A nanobody against an AP-2 C-terminal domain from Spirurina

The site posed a mixed chemical problem. Methionine and leucine side chains, which favor burial, lay among charged residues and exposed backbone, which need water or a polar partner. The surface was formed by helices and adjoining loops of a transcription factor AP-2 C-terminal domain-containing protein from Spirurina.

Target sequence: MALPAGRRKATNVNSLTALVEFEAMHLAKDFNAVCENEFPARTIAEHLTRANCSMEPLDMQRRKNMLLATKATLAELKELLSNDRSPICSSRPQPILEPIVQSRLTHFSMVTHGFGSPAVLAAINAIMNWLNESVKLLDTK

Starting nanobody (VHH): QLQLVESGGGLVQAGGSMRLSCAASRNIADDTMGWHRQAPGKQRELVAKIYAQLISYADSVKGRFTISRDNTKNTVYLQMNSLKVEDTAVYYCAAWVLEENRVYWGQGTQVTVSS

Predicted complex (target, then binder):
């Protein structure tokens, strides 16, 4: 596997940084796939719905509204993170987020070697799956 | 399709005990079962709920009431101890069939606590 040569004349550039970023990207991709395929969103939704919802129709509707509001707010975060343009390996995309937000996300990417942002997105997607299954359980059939 | 029949209600003196039963027309092991009550002029309220090993109670009955089930008899019980006049209500058995998101209700049994 060839290491990216991304840092000419940088004081501490070395092949370990490039290798770690490549491994982090691969791990993040695998983590996302496992979240999509194996995270037990339905089972958790069933358990939490039974545990935290009374059998009264008003309480069922209140819980459904709470889940929908949570889903909407989480979708805002997901959209922002989907627009993260942090550099990784050979990728140097043009930023589109507000500069201070992108700067902080780029720092997060650097300290996590590129793993953090895609891993957070994978976790958000798993949580969104749980929210979707929870809402379905409270739909009239 | 699911029928619930309550029994065991009646008149009891304050401080007394009573046990309600709810017979289901089919296996209820996978359902959330509950006891609710409606006192005159009040909204129906959840008294106790059981699903598998998860049990919860309304604050007003904690320590006095016990919900249990016998899955071999498809029956849910409510043991009511240290009864108060405020416990006077029609008690309803309920089953929440989660895959249908449907709650089945019994016809109710009157519990009257006299002073």
């Amino acid at each position: 596997m060839a290491l990216p040569a991304g840092r000419r004349k940088a004081t501490n550039v070395n092949s370990l940084t490039a290798l770690v970023e490549f491994e982090a990207m691969h791990l993040a991709k695998d983590f996302n796939a496992v979240c999509e395929n194996e995270f037990p969103a339905r089972t958790i939704a069933e358990h939490l719905t039974r545990a935290n919802c009374s059998m009264e129709p008003l309480d069922m509707q209140r819980r459904k509204n709470m889940l929908l509001a949570t889903k909407a707010t989480l979708a805002e975060l997901k959209e922002l993170l989907s627009n993260d343009r942090s550099p990784i390996c050979s990728s140097r995309p043009q930023p589109i987020l507000e500069p201070i937000v992108q700067s902080r996300l780029t720092h997060f990417s650097m300290v996590t070697h590129g793993f953090g942002s895609p891993a957070v997105l994978a976790a958000i997607n798993a949580i969104m799956n749980w929210l979707n299954e929870s809402v379905k359980l409270l739909d009239t059939k | 399709q699911l029928q619930l029949v309550e029994s065991g209600g009646g008149l009891v003196q304050a401080g007394g005990s009573m046990r309600l039963s709810c017979a289901a027309s089919r296996n209820i092991a996978d359902d959330t079962m509950g006891w609710h009550r409606q006192a005159p002029g009040k909204q129906r309220e959840l008294v106790a709920k059981i699903y598998a090993q998860l049990i919860s109670y309304a604050d007003s009955v904690k320590g006095r009431f016990t919900i249990s089930r016998d899955n071999t008899k498809n029956t849910v019980y409510l043991q009511m101890n240290s009864l108060k006049v405020e416990d006077t209500a029609v008690y309803y058995c309920a089953a929440w069939v989660l895959e249908e998101n449907r709650v089945y209700w019994g016809q109710g049994t009157q519990v009257t606590v006299s002073s």

All structures and binding changes were predicted by computation, and none was checked by measurement. Residues are numbered sequentially along each chain, not by an antibody scheme, and every substitution was in the binder.

In the starting model, the binder's CDR3 loop covered the nonpolar patch around target Met55, Met60, Leu137 and Leu138. CDR2 met target Arg50, while framework residues His36 and Arg44 engaged target Glu56.

Step 1 made M33V in CDR1, where Met33 only grazed target Met55. Placed in the starting design, it seemed inconsequential for predicted binding and was not kept. Valine was just as marginal a contact. New packing appeared elsewhere, on target Ser54, Glu56 and Met60, without a net benefit.

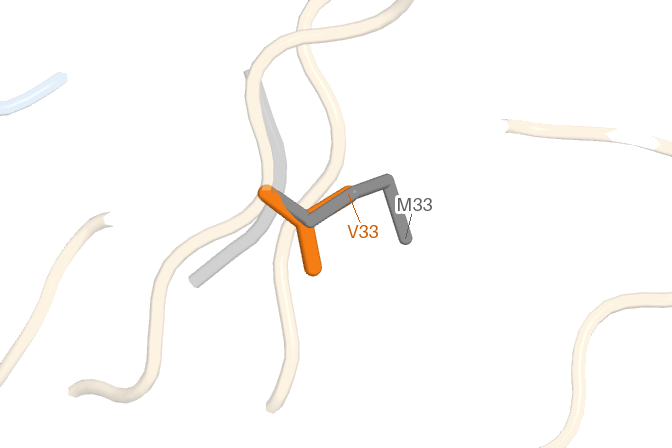
M33V, with no target residue near enough to draw; close-ups show the old side chain in gray, the new one in orange and target residues in blue. Here and below, any dashes link polar atoms that lie close in one sampled model; the text follows the consensus of the predictions, so the two can differ.

Step 2 combined T32F in CDR1 with W96L and L98N in CDR3. Thr32 had rested on target Met55, Trp96 on target Thr49, Cys53, Met55, Met60 and Leu138, and Leu98 on target Glu46, Arg50 and Leu137. The variant was predicted to be less able to bind and was dropped. It could not be placed reliably on the target. Lost nonpolar surface in CDR3 was a plausible cause, though the substitutions were not separated.

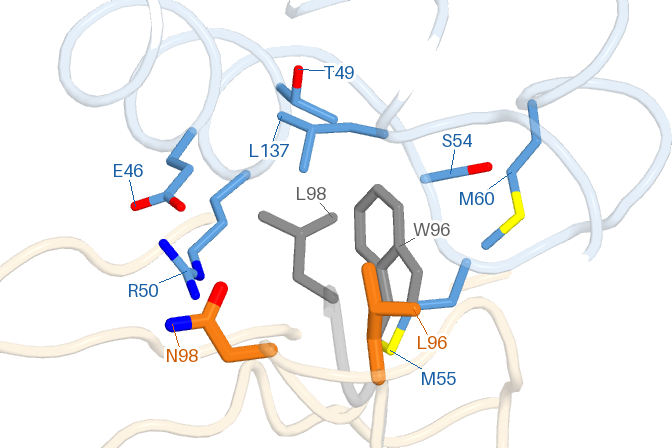
W96L and L98N overlaid on the earlier pose, with target Glu46, Thr49, Arg50, Met55, Met60 and Leu137.

Step 3 tried Y51W in CDR2, where Tyr51 lay against target Arg50. It was expected to leave binding about as it was, and tyrosine stayed. Tryptophan kept that contact and also reached target His47, so extra ring surface apparently offered little here.

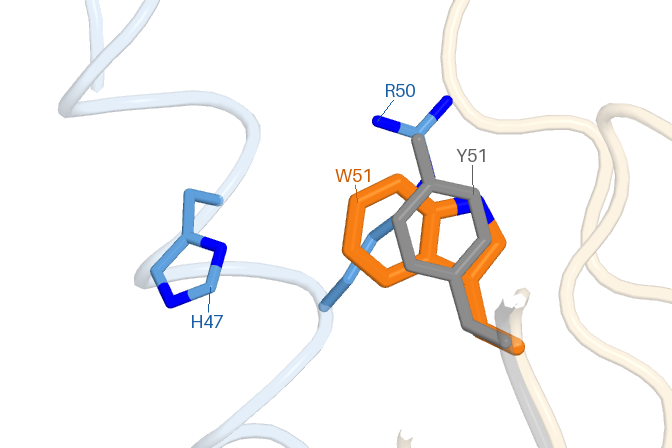
Y51W beside target His47 and Arg50.

Step 4 made W96V, replacing the ring that spanned target Thr49, Cys53, Met55, Met60 and Leu138. Introducing it decreased the computed affinity, and the baseline stood. No dependable bound structure emerged. Valine is nonpolar but probably too short to cover this patch.

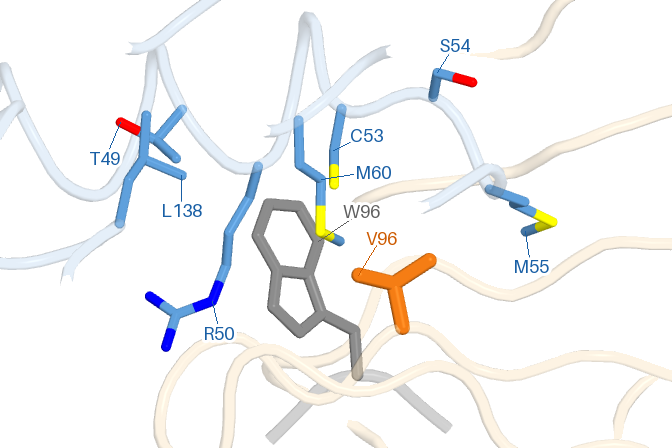
W96V among target Thr49, Cys53, Met55, Met60 and Leu138.

Step 5 made Y51N, exchanging the ring on target Arg50 for a small amide. The prediction for Y51N: improved affinity. It became the baseline. Asn51 only brushed target Arg50, and binder Gln53 now packed there. Hydrogen bonds from binder His36 to target Glu56 and from binder Lys49 to the target Arg50 backbone disappeared. CDR2 may have settled differently, but the contacts did not clearly explain the gain.

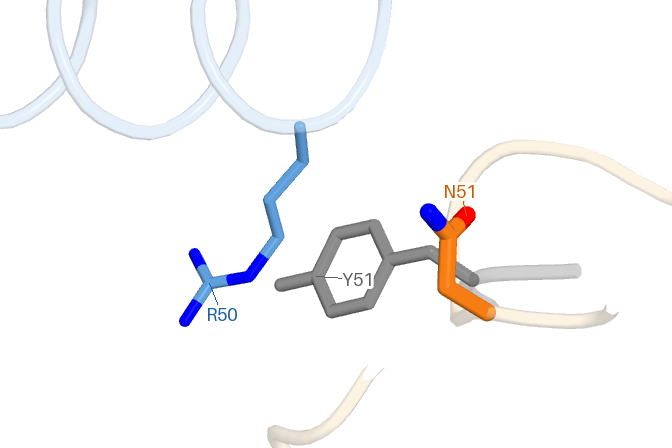
Y51N beside target Arg50.

Step 6 combined D30S in CDR1 with E99L and E100Y in CDR3. The Asp30 backbone had hydrogen-bonded to target Arg50. Glu99 had a salt bridge to that arginine and a backbone hydrogen bond to target Lys141, which Glu100 skimmed. In the baseline, the set seemed unfavorable to modelled binding and was discarded. Ser30 kept the backbone bond, whereas Leu99 lost its predecessor's polar links and, like Tyr100, scarcely reached target Lys141. The missing charge pair was the likeliest cost.

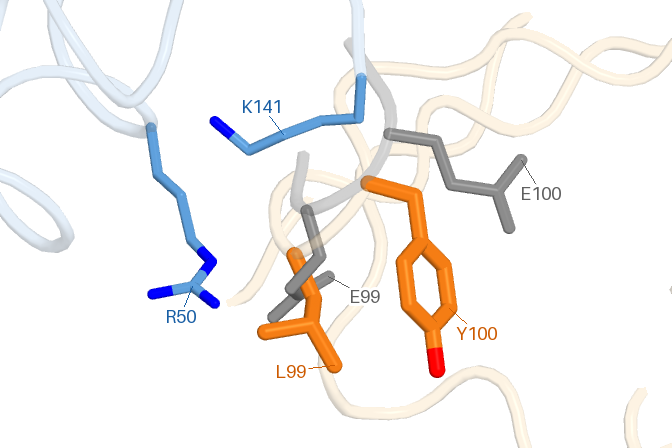
E99L and E100Y with target Arg50 and Lys141.

Step 7 brought together K49S in CDR2, L98K and E100H. Lys49 had lightly touched target Cys53 and Ser54, Leu98 had packed against target Glu46, Thr49, Arg50 and Leu137, and Glu100 had grazed target Lys141. The variant was predicted to be far less able to bind and was set aside. Its bound arrangement was uncertain. Adding positive charge and removing negative charge near target Arg50 and Lys141 may have caused repulsion.

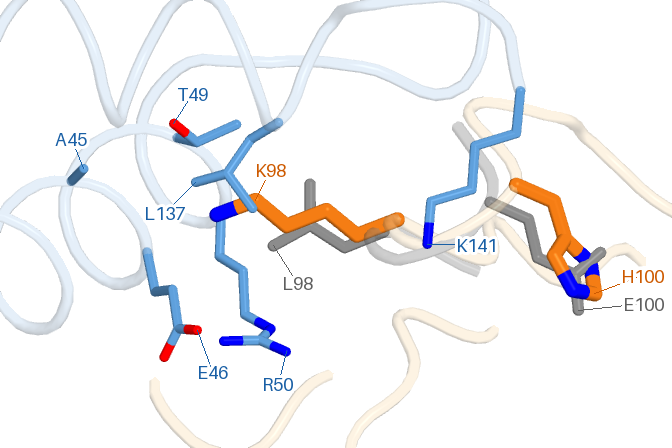
L98K and E100H overlaid on the earlier pose, with target Glu46, Thr49, Arg50, Leu137 and Lys141.

Step 8 made I28T, N51Y and W96Y. Ile28 in CDR1 had no persistent target contact, Asn51 brushed target Arg50, and Trp96 covered target Thr49, Cys53, Met55 and Met60. The combination was expected to improve binding and became the baseline. Tyr96 kept that packing except on target Met55. The restored Tyr51 lay across target His47, Arg50 and Ala51, while binder Gln53 left the arginine. Binder Thr32 and Lys49 gained hydrogen bonds to the target backbone at Arg50 and Ala51, respectively. N51Y alone would only have recreated the start, so I28T, W96Y or both contributed. Perhaps the smaller ring at 96 let the neighboring loops sit closer.

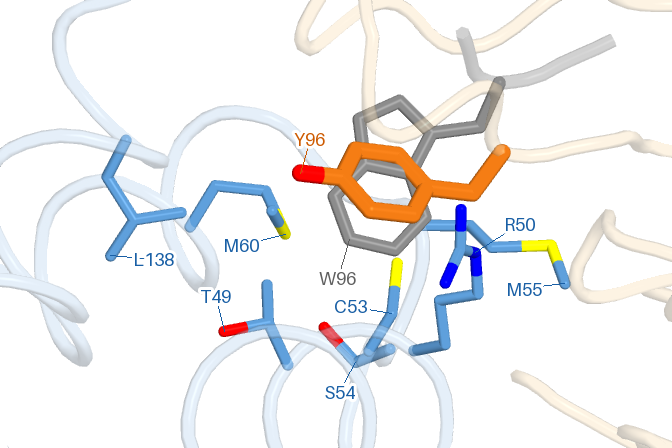
W96Y among target Thr49, Cys53, Met55, Met60 and Leu138.

Step 9 combined G34F, Y51I and Y96W. Gly34 in CDR1 had just reached target Met55, Tyr51 had covered target His47, Arg50 and Ala51, and Tyr96 had met target Thr49, Cys53 and Met60. Introducing them sharply decreased the predicted affinity, and none was retained. No trustworthy complex was obtained. Since tryptophan had been tolerated at 96, crowding by Phe34 or the change at 51 seemed the likelier cause.

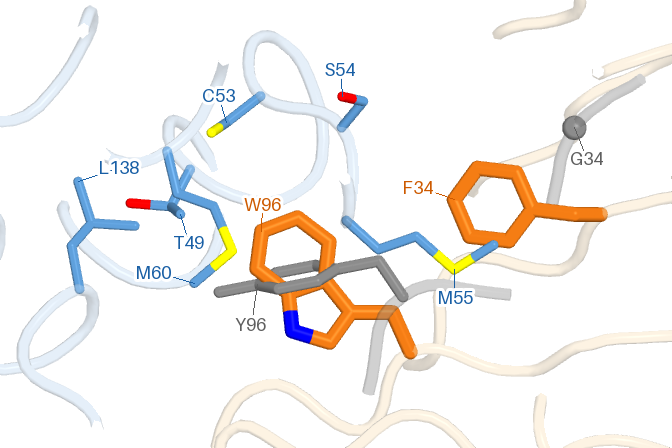
Y96W and G34F with target Thr49, Cys53, Ser54, Met55 and Met60.

Step 10 paired Y51L with N101M. Tyr51 had lain on the target helix around Arg50, and Asn101 in CDR3 had packed against target Leu138 and hydrogen-bonded to its backbone. The prediction for this pair: much weaker affinity. The baseline was kept, and the variant's contacts could not be assigned. A methionine side chain cannot donate that hydrogen bond, and leucine may have fitted the helix poorly.

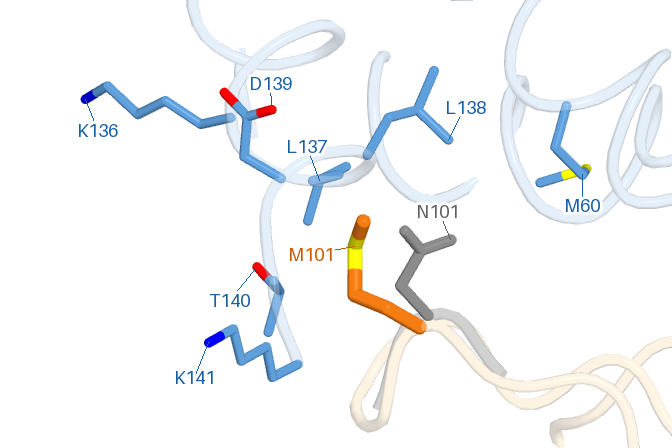
N101M overlaid on the earlier pose, with target Met60 and Lys136 through Lys141.

Step 11 made T32P, G34I and E100A. Thr32 had bonded to the target Arg50 backbone and rested on target Met55, while Gly34 and Glu100 made glancing contact with target Met55 and Lys141, respectively. Placed in the baseline, these seemed strongly unfavorable to computed binding and were rejected. The model found no convincing placement. Proline may have distorted CDR1, and isoleucine may have lacked room where glycine had been.

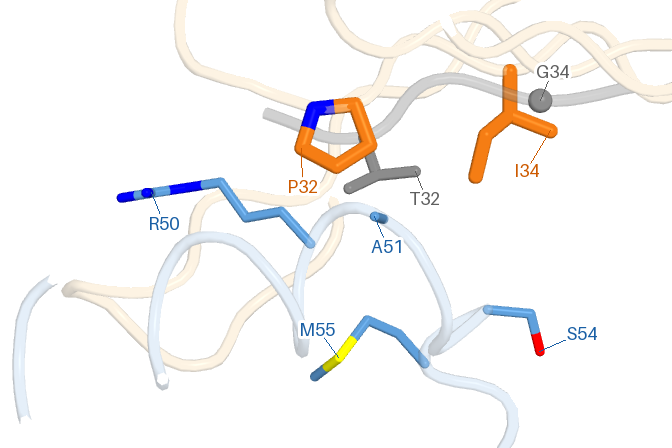
T32P and G34I with target Arg50, Ala51, Ser54 and Met55.

Step 12 combined K49I, Y96I and V103E. Lys49 had hydrogen-bonded to the target backbone at Ala51 and Cys53, Tyr96 had covered target Thr49, Cys53 and Met60, and Val103 in CDR3 had leaned on target Met55. The variant was predicted to be much less able to bind and was not carried forward. Without a reliable structure, the reason was an inference: it removed a hydrogen-bond donor and a ring while putting a charge beside nonpolar surface.

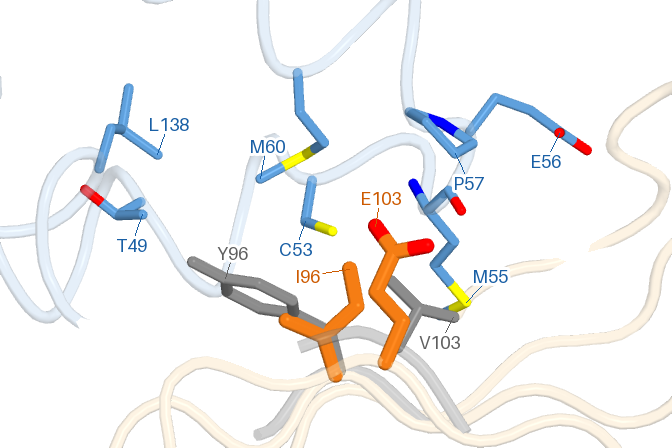
Y96I and V103E overlaid on the earlier pose, with target Thr49, Cys53, Met55, Glu56 and Met60.

Step 13 tried G34P alone, at the glycine bordering target Met55. It was expected to weaken binding greatly, so glycine stayed. The bound geometry was unresolved. So slight a contact could hardly account for the loss. More likely, proline disturbed the binder's backbone or filled needed space, and crowding would also fit the Phe34 and Ile34 variants.

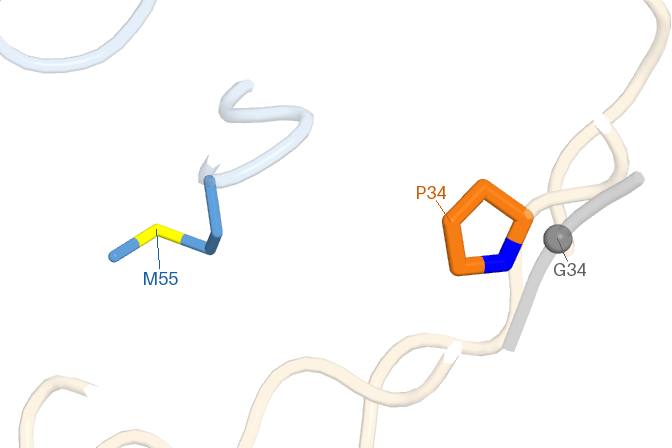
G34P beside target Met55.

Step 14 made Y96L, E100Q and V103W, all in CDR3. Tyr96 had sat on target Thr49, Cys53 and Met60, Glu100 at the edge of target Lys141, and Val103 on target Met55. Introducing them greatly decreased the modelled affinity, and the baseline held. No clear binding mode emerged. Every nonaromatic residue tried at 96 had accompanied a loss, although bulk at 103 could also have interfered.

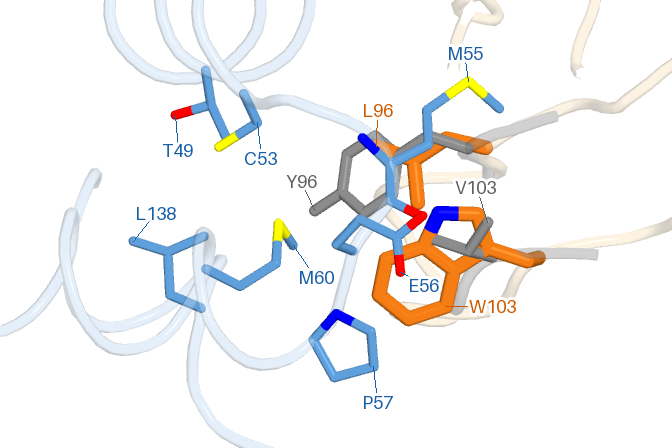
Y96L and V103W with target Thr49, Cys53, Met55, Pro57 and Met60.

Step 15 combined D30K, L54Y and E99D. Asp30 had held target Arg50 through a backbone hydrogen bond and Glu99 through a salt bridge, while Leu54 in CDR2 skimmed target His47 and Ala51. The prediction for this set: weaker affinity. It was not adopted. Tyr54 packed on target His47 and Ala51 and hydrogen-bonded to the histidine, and Lys30 kept the backbone bond. However, Asp99 merely grazed target Thr140, and binder Lys49 lost its bond to target Ala51. Aspartate was probably too short for the salt bridge, and Lys30 may have repelled the arginine.

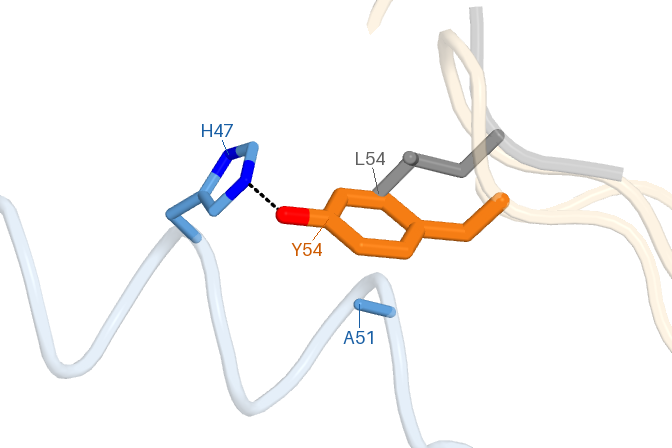
L54Y beside target His47 and Ala51.

Step 16 paired M33V with L54I. Met33 had lightly touched target Met55, as Leu54 had target His47 and Ala51. In the baseline, the pair seemed favorable to predicted binding, and both were carried forward. The new side chains remained peripheral. Elsewhere, binder His36, Tyr96 and Val103 gained packing on target Glu56, Met55 and Met60, respectively, while binder Thr32 came off target Met55. The benefit therefore looked indirect. M33V had been neutral in step 1, but on another background, so neither substitution could take sole credit.

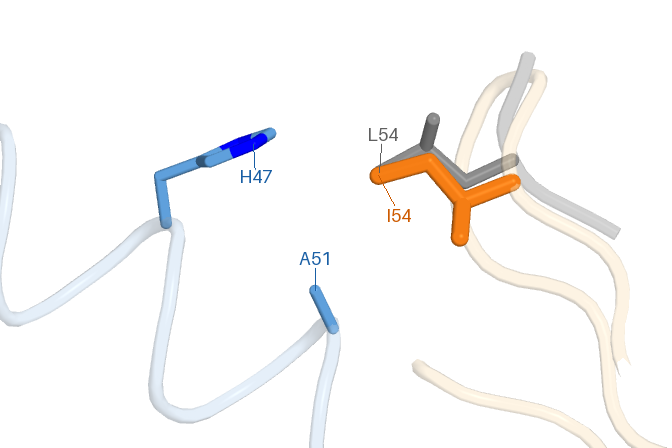
L54I beside target His47 and Ala51.

Step 17 made Y51H, at the tyrosine spanning target His47, Arg50 and Ala51. The variant was predicted to be far less able to bind, and tyrosine was retained. His51 packed only on target Arg50. The packing gained in step 16 vanished, although binder Thr32 returned to target Met55 and binder Ile54 settled on target His47. Because the smaller asparagine had helped earlier, size alone was no explanation. Position 51 more likely influenced how the whole binder sat, in a way that depended on its neighbors.

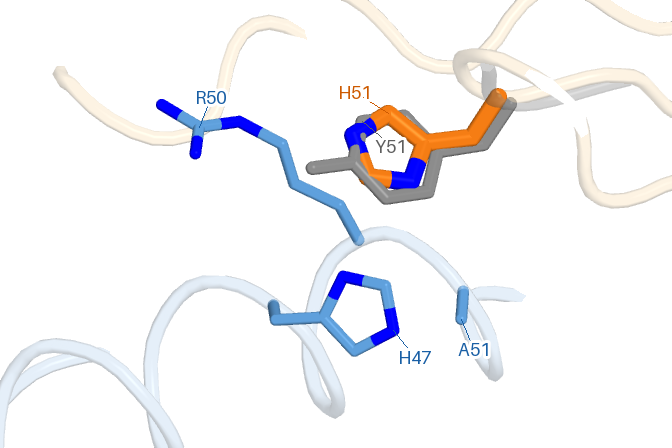
Y51H with target His47, Arg50 and Ala51.

The best design came from step 16 and carried I28T, M33V, L54I and W96Y. It was predicted to bind far better than the start, with moderate confidence in the modelled interface.

Final sequence: QLQLVESGGGLVQAGGSMRLSCAASRNTADDTVGWHRQAPGKQRELVAKIYAQIISYADSVKGRFTISRDNTKNTVYLQMNSLKVEDTAVYYCAAYVLEENRVYWGQGTQVTVSS

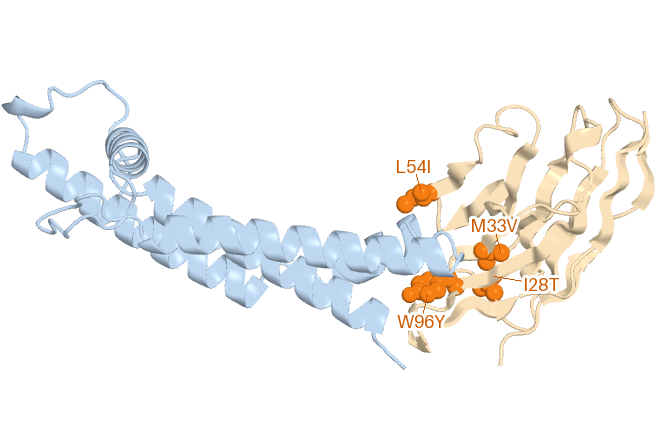
The whole final complex, with the target in pale blue, the binder in pale orange and side chains that differ from the start as orange spheres.

The predictions favored an aromatic residue at binder position 96, tyrosine in the best design, over target Thr49, Cys53, Met55 and Met60, flanked by nonpolar Leu98 and Val103. Target Arg50 was best served by a glutamate at binder position 99, long enough for a salt bridge, together with hydrogen bonds from Thr32 and the backbone at position 30. Tyrosine was the preferred residue at 51 alongside Tyr96, although asparagine did better alongside Trp96. Around this center, binder Lys49 and Asn101 donated hydrogen bonds to target backbone. Binder His36 and Arg44 paired with target Glu56 and binder Leu46 rested on target Ser54, though these framework positions were never varied.

Single substitutions argued against valine at 96, proline at 34 and histidine at 51. With less certainty, the combined ones argued against bulky residues at 34, aliphatic residues at 51 or 96, polar or charged residues at 98, charge or bulk at 103, and replacing Lys49, Glu99 or Asn101. Added contacts alone did not ensure better predicted binding, and the favored designs covered the nonpolar patch while keeping partners for the charged and polar groups around it.